The target is a DUF559 domain-containing protein from Alphaproteobacteria: MRGRKEAPIRLARGLRVNQTDEETVLWNRIRNRQIDGHKFARQIPIGRYSCDFVCREKKLVIEVDGGQHADSVADVVRDRYMADEGYRVLRFWNNDVLGNIEGVLLTIQSELAG

The starting design is a 63-residue minibinder: EPPPDRLSREELERRAEEQLAEARRSGDLEAAFNRQFAELRRQTDYAGELAEYLVIVRKLLAQ

The predicted pose of the binder on its target:
């Protein structure tokens, strides 16, 4: 560890949750301007929120979610903040990324075109 | 974990076929499918249904 005390296991687990197999699958398909030349970046903060994938040029955020629960208050606050900043949010369940990657990519492409 | 209120594959197929029939009447295929795209996009925070819809549409158009 960077010369400090051992980090709490909770931090390490949070980082591993944010780097799921589903996120890796999607990243490998959108990175390097693979979708119509648009640049995506991973794990990008917008305000106080960390976003899975962001295309700043088109103001599009893509989130891959395990769907454990809908914290409706926190989700509403985050979605309002993103909209106020001009961002559109596309969310996919983990199962959609693994089970229908081609449909996921078509959806992203259509959103970027609009 | 199952998404709530997700449209069935059969319903998505029905909507895709309906939009193709409308496109044939109007002669504007792109406009008809863009309208359904926008509707499905607005119905949920999760775009899995839209992803299924686009695959169904692609298959119908390839016929």
């Amino acid at each position: 560890m960077r010369g400090r005390k051992e980090a709490p296991i909770r931090l390490a687990r949070g980082l591993r949750v944010n780097q799921t197999d589903e996120e890796t699958v999607l990243w490998n398909r959108i990175r390097n301007r693979q979708i119509d030349g648009h640049k995506f970046a991973r794990q990008i903060p917008i305000g106080r929120y960390s976003c899975d994938f962001v295309c700043r040029e088109k103001k599009l955020v893509i989130e891959v979610d395990g769907g454990q629960h809908a914290d409706s208050v926190a989700d509403v606050v985050r979605d309002r903040y993103m909209a106020d900043e001009g961002y559109r949010v596309l969310r996919f369940w983990n199962n959609d990324v693994l089970g229908n990657i081609e449909g996921v990519l078509l959806t992203i492409q259509s959103e970027l075109a609009g | 974990e199952p998404p709530p209120d997700r449209l069935s594959r059969e319903e998505l197929e029905r909507r895709a076929e309906e939009q193709l029939a409308e496109a044939r009447r109007s002669g504007d295929l792109e406009a008809a499918f863009n309208r359904q795209f926008a509707e499905l996009r607005r119905q949920t925070d999760y775009a899995g249904e839209l992803a299924e819809y686009l695959v169904i549409v692609r298959k119908l158009l390839a016929q």

The site spans a target strand around Arg91 and Phe92 and a helix bearing Gly103, Thr107 and Ser110. The binder meets it with its second and third helices and the loop between them. All structures and outcomes here are computed, and none has been checked by experiment. Each round mutates the template, the best design so far.

## Round 1

What does aspartate in place of Phe37 do?

Result: It is predicted to weaken binding greatly. Phe37, in the binder's second helix, rests against target Ser110, and the variant finds no reliable binding position. A short, charged side chain is probably a poor substitute for the ring's broad surface.

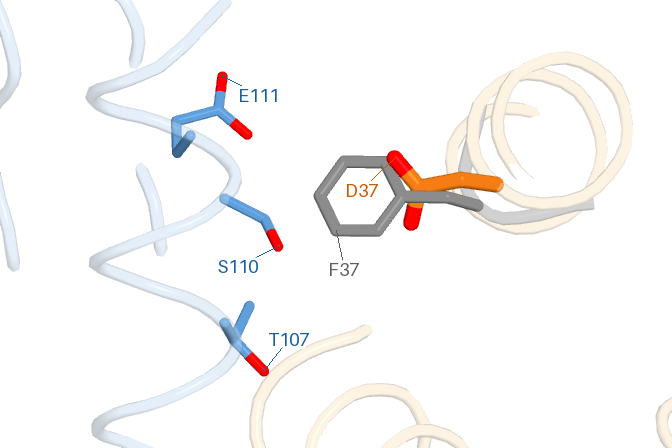
Aspartate (orange) in place of Phe37 (gray), overlaid on the template, with target Thr107, Ser110 and Glu111 (blue). The close-ups each come from a single predicted structure, whose polar contacts are dashed; the discussion ignores those that don't recur across predictions.

## Round 2

What about threonine in place of Ala47 and histidine in place of Ala51?

Result: This is a far poorer predicted binder. In the template, loop residue Ala47 touches target Phe92 and hydrogen-bonds backbone to backbone with target Arg91, while Ala51, in the third helix, lies against target Gly103. The variant cannot be placed confidently, and either larger side chain may crowd the fit.

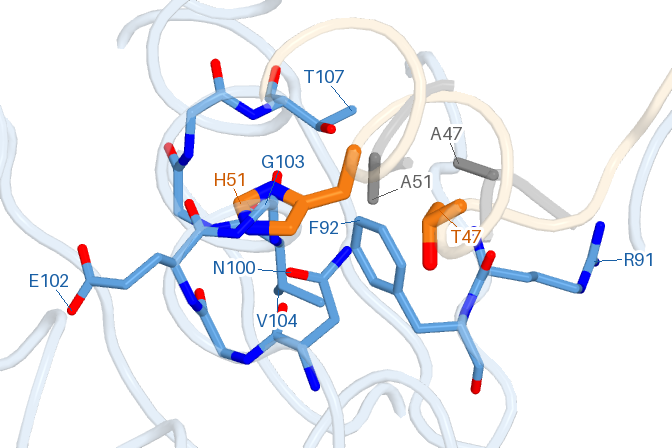
Threonine 47 and histidine 51, overlaid on the template near target Arg91, Phe92 and Gly103.

## Round 3

How do glutamine in place of Tyr46 and lysine in place of Ala51 fare?

Result: They are expected to hurt badly. The binder's Tyr46 hydrogen-bonds to target Asp65 and lies across target Arg91, Phe92 and Trp93. No convincing complex forms, perhaps because the ring is gone, perhaps because lysine lacks room.

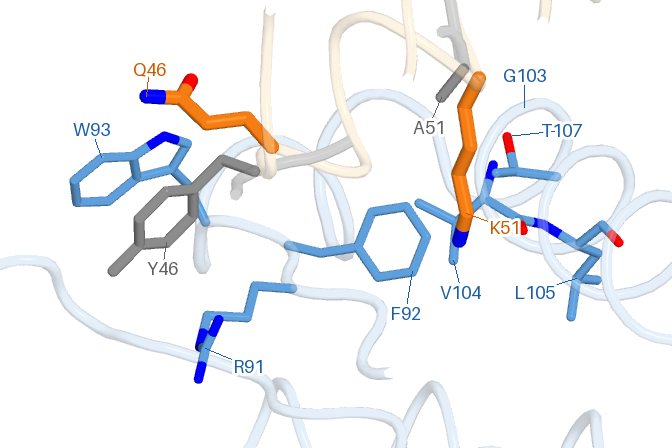
Glutamine 46 and lysine 51, overlaid on the template near target Phe92, Trp93 and Gly103.

## Round 4

What follows from glutamine in place of Glu1 and valine in place of Leu54?

Result: Predicted binding strengthens greatly, and this becomes the template. Glu1 has no steady contact, and Gln1 only grazes target Gly67, His69 and Trp93. In the third helix, Val54 keeps leucine's contact with target Leu106 but leaves Thr107. Binder Phe37 now reaches target Thr107, and binder Ala51 reaches target Val104. The shorter valine may let the helices settle closer, though neither mutation is tested alone.

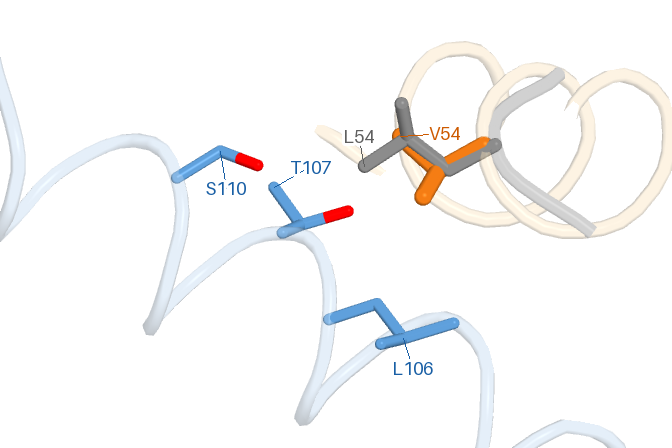
Valine in place of Leu54, with target Leu106, Thr107 and Ser110.

## Round 5

What does histidine in place of Ala51 do alone?

Result: It makes a much poorer predicted binder. Ala51 nestles against target Gly103 and Val104, with backbone hydrogen bonds to target Asn100 and Thr107. With histidine, no dependable arrangement emerges, suggesting that this space is too tight for a ring.

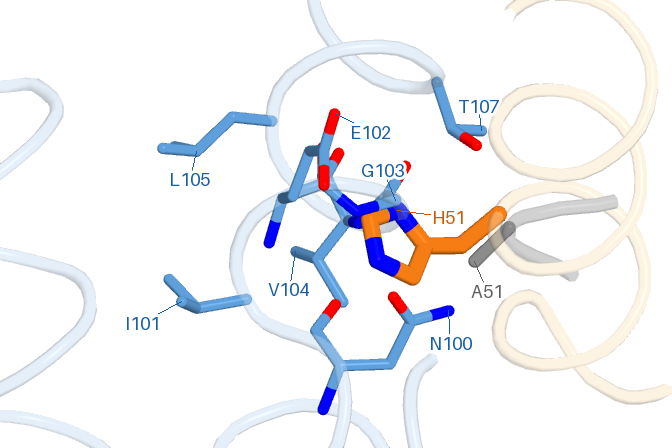
Histidine 51, overlaid on the template near target Asn100, Gly103 and Val104.

## Round 6

How does glutamate in place of Ala38 compare?

Result: It is expected to help, and joins the template. Ala38, in the second helix, has no lasting contact, whereas glutamate forms a salt bridge with target Arg88. That attraction apparently outweighs any repulsion from binder Arg41, now also near Arg88.

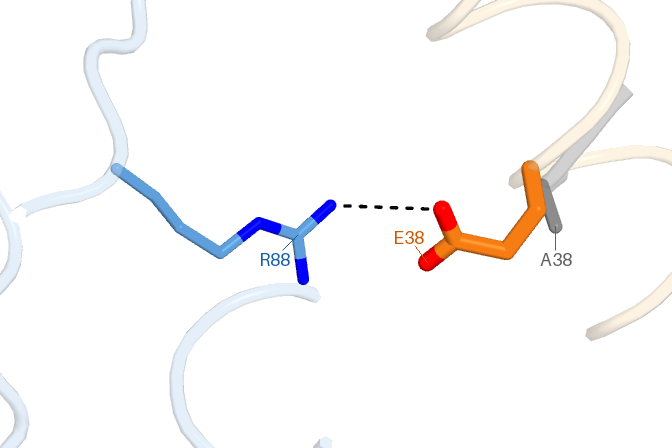
Glutamate in place of Ala38, with target Arg88.

## Round 7

What happens with isoleucine in place of Val55?

Result: Binding is predicted to weaken. This third-helix valine only brushes target Asn100, Gly103 and Leu106. Isoleucine presses against target Glu102 and Gly103, and binder Arg41 gains packing with target Glu111. These fuller contacts do not explain the loss.

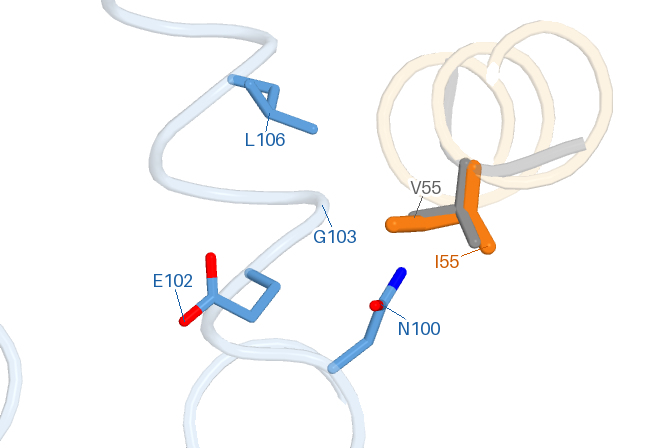
Isoleucine in place of Val55, with target Asn100, Glu102, Gly103 and Leu106.

## Round 8

What about isoleucine in place of Phe33 and glutamine in place of Glu38?

Result: The pair is expected to hurt greatly. Phe33, in the second helix, leans on target Ser110, and Glu38 pairs with target Arg88. Neither replacement holds a contact, so lost ring packing and lost charge may both contribute.

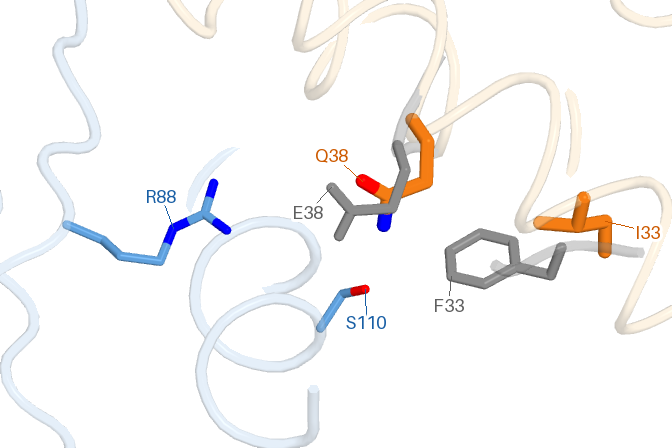
Isoleucine 33 and glutamine 38, with target Arg88 and Ser110.

## Round 9

How do serine in place of Phe37 and glutamine in place of Glu38 compare?

Result: The variant is a far poorer predicted binder. Serine, probably too short, loses the ring's contacts with target Thr107 and Ser110, and neutral glutamine loses the salt bridge. Binder Arg41 is no longer close to target Arg88, but any relief appears insufficient.

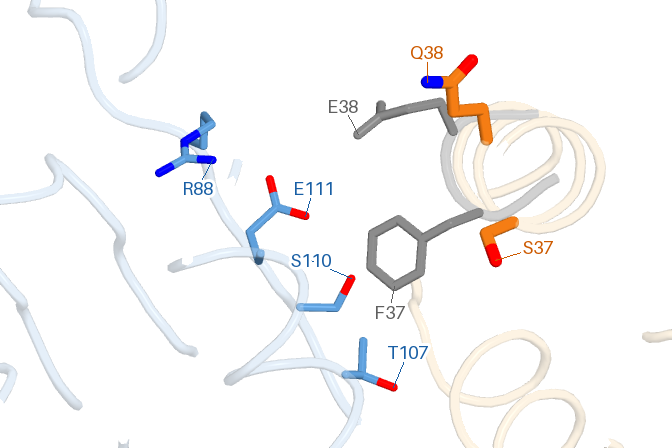
Serine 37 and glutamine 38, with target Arg88, Thr107, Ser110 and Glu111.

## Round 10

What comes of tyrosine in place of Phe33 and asparagine in place of Val54?

Result: They are predicted to weaken binding sharply. The original residues touch target Ser110 and Leu106 respectively, and the variant has no trustworthy placement. Polar asparagine may suit the leucine poorly, but tyrosine's added hydroxyl could also matter.

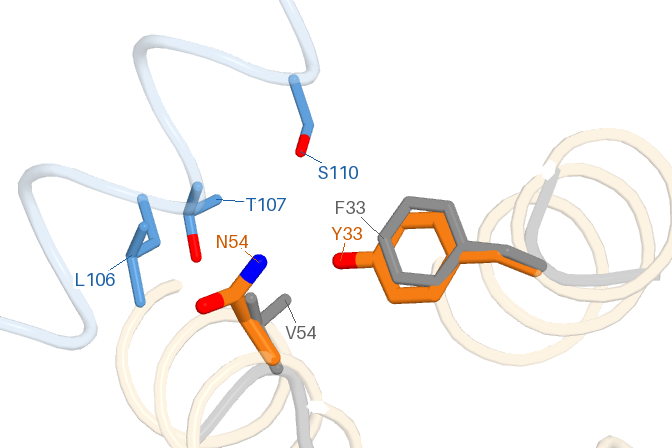
Tyrosine 33 and asparagine 54, overlaid on the template near target Leu106, Thr107 and Ser110.

## Round 11

What does methionine in place of Ala47 do?

Result: It is expected to hurt considerably. Methionine keeps the backbone bond to target Arg91 and the contact with Phe92. It also reaches target Leu90, while binder Arg41 shifts its packing from that leucine to target Glu111. The longer side chain may be displacing a useful neighbour.

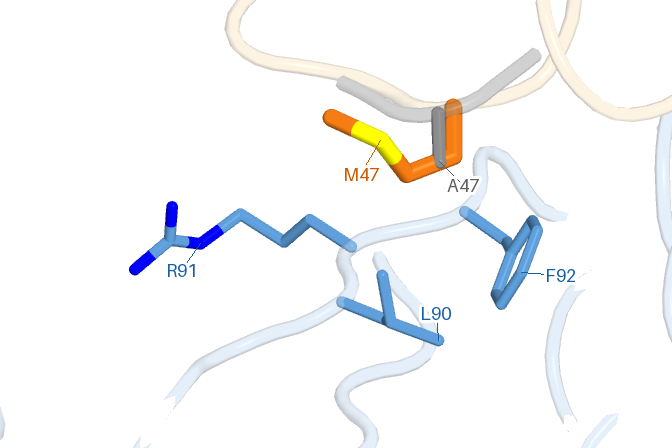
Methionine in place of Ala47, with target Leu90, Arg91 and Phe92.

## Round 12

How do phenylalanine in place of Tyr46 and glutamate in place of Ala51 fare?

Result: Predicted binding weakens greatly. No reliable complex emerges. Phenylalanine lacks the hydroxyl that bonds to target Asp65, and glutamate brings bulk and charge to the snug spot at target Gly103 and Val104. Either could be responsible.

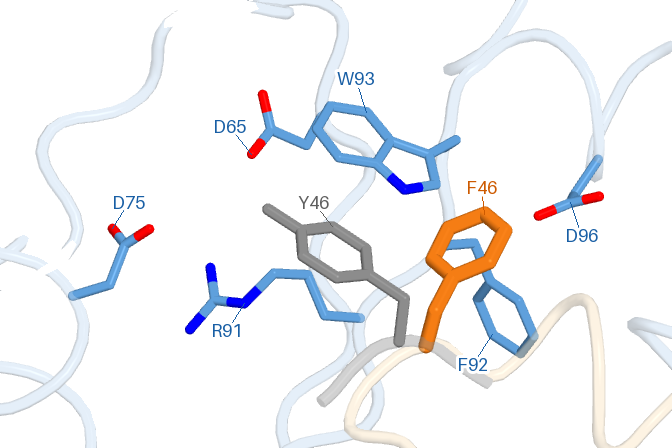
Phenylalanine 46, overlaid on the template near target Asp65, Arg91, Phe92 and Trp93.

## Round 13

What about arginine in place of Asn34 and tyrosine in place of Phe37?

Result: This is a better predicted binder, and both mutations enter the template. Asn34 has no stable contact, but the longer arginine hydrogen-bonds to the backbone of target Ser110. Tyr37 keeps the ring against target Thr107 and Ser110, adding hydrogen bonds to the target's Glu111 and Thr107 backbone. Binder Glu38 also ceases to sit near the like-charged Glu111. The new bonds plausibly help, though the credit cannot be divided.

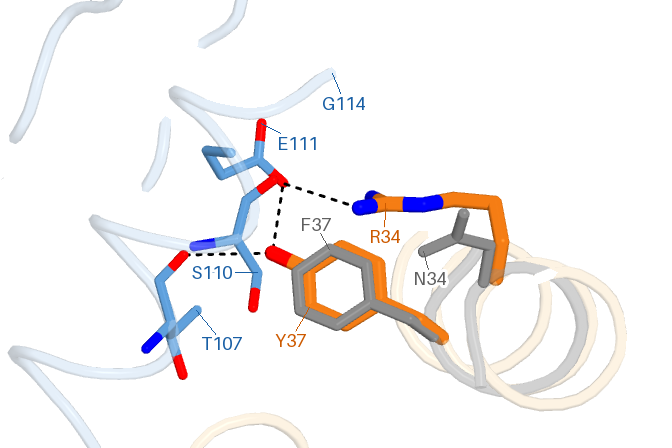
Arginine 34 and tyrosine 37, with target Thr107, Ser110, Glu111 and Gly114.

## Round 14

What happens with phenylalanine in place of Tyr37 and isoleucine in place of Ala51?

Result: Together they are expected to hurt severely. Phe37 still lies along the target helix but loses tyrosine's hydrogen bonds. Ile51 keeps target Gly103 and trades Val104 for Phe92 and Asp96, while binder Arg6 loses its salt bridge to that aspartate. Crowding at position 51 may add to the cost of the missing hydroxyl.

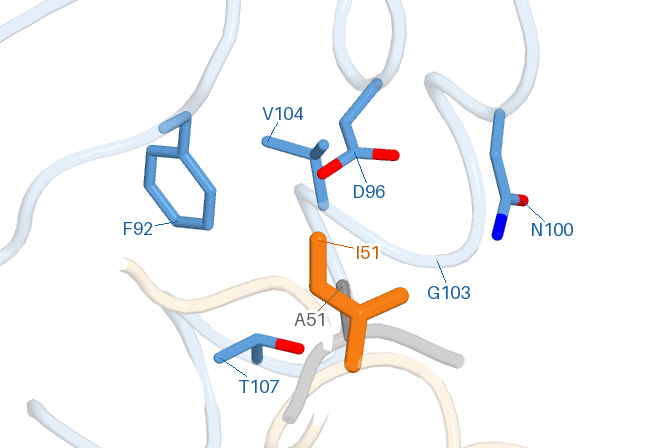
Isoleucine in place of Ala51, with target Phe92, Asp96, Gly103 and Val104.

## Round 15

How does valine in place of Glu38 compare?

Result: It is predicted to weaken binding. Valine makes no steady contact, so the salt bridge to target Arg88 disappears. Binder Arg34 also loses its bond to target Ser110, and binder Tyr37 its packing against target Thr107, suggesting that the bridge helps seat the second helix.

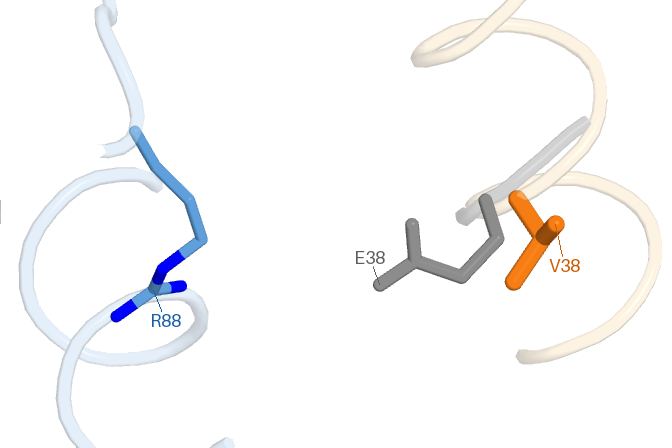
Valine in place of Glu38, with target Arg88.

## Round 16

What follows from aspartate in place of Leu50 and histidine in place of Arg58?

Result: They give a much poorer predicted binder. In the template's third helix, Leu50 covers target Thr107 and Arg58 lies against target Leu106. The variant cannot be positioned with confidence. Burying aspartate's charge is probably costly, and histidine may lack arginine's reach.

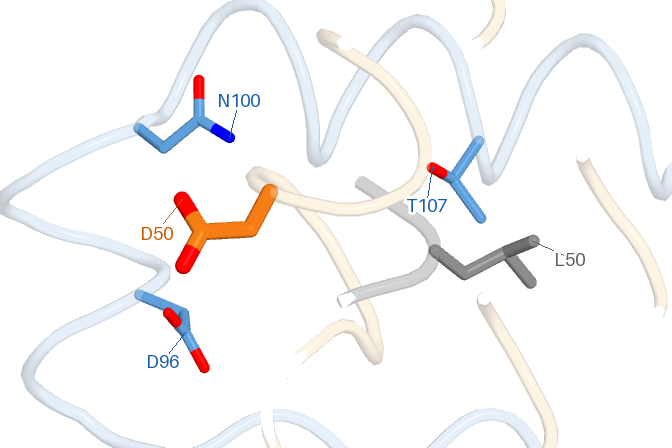
Aspartate 50, overlaid on the template near target Asp96, Asn100 and Thr107.

## What the target wants

The best design, a far better predicted binder than the start, comes from round 13 and carries Gln1, Arg34, Tyr37, Glu38 and Val54: QPPPDRLSREELERRAEEQLAEARRSGDLEAAFRRQYEELRRQTDYAGELAEYVVIVRKLLAQ

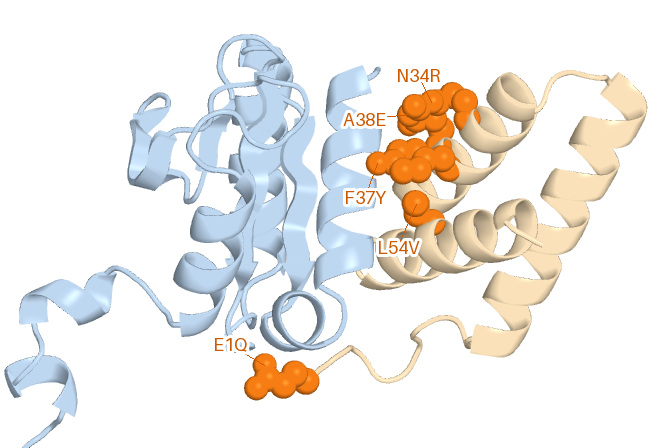
The final complex, with the target pale blue, the binder pale orange and side chains that differ from the start as orange spheres.

In the binder's second helix, the predictions favor an aromatic ring at 37, best as tyrosine alongside Arg34, and glutamate at 38 facing target Arg88. Binder Arg41 and Arg6, never varied, supply salt bridges to target Glu111 and Asp96. In the loop, the favored residues are Tyr46, bonded to target Asp65, and a small Ala47 against the target strand.

Along the third helix, the predictions favor a close, nonpolar fit: leucine at 50, alanine at 51, and valine at 54 and 55. They argue against extra bulk at 47, 51 or 55 and against removing the charge at 38. Polar replacements at 50 or 54 and loss of the ring at 33 also look unfavorable, though that evidence comes only from paired mutations.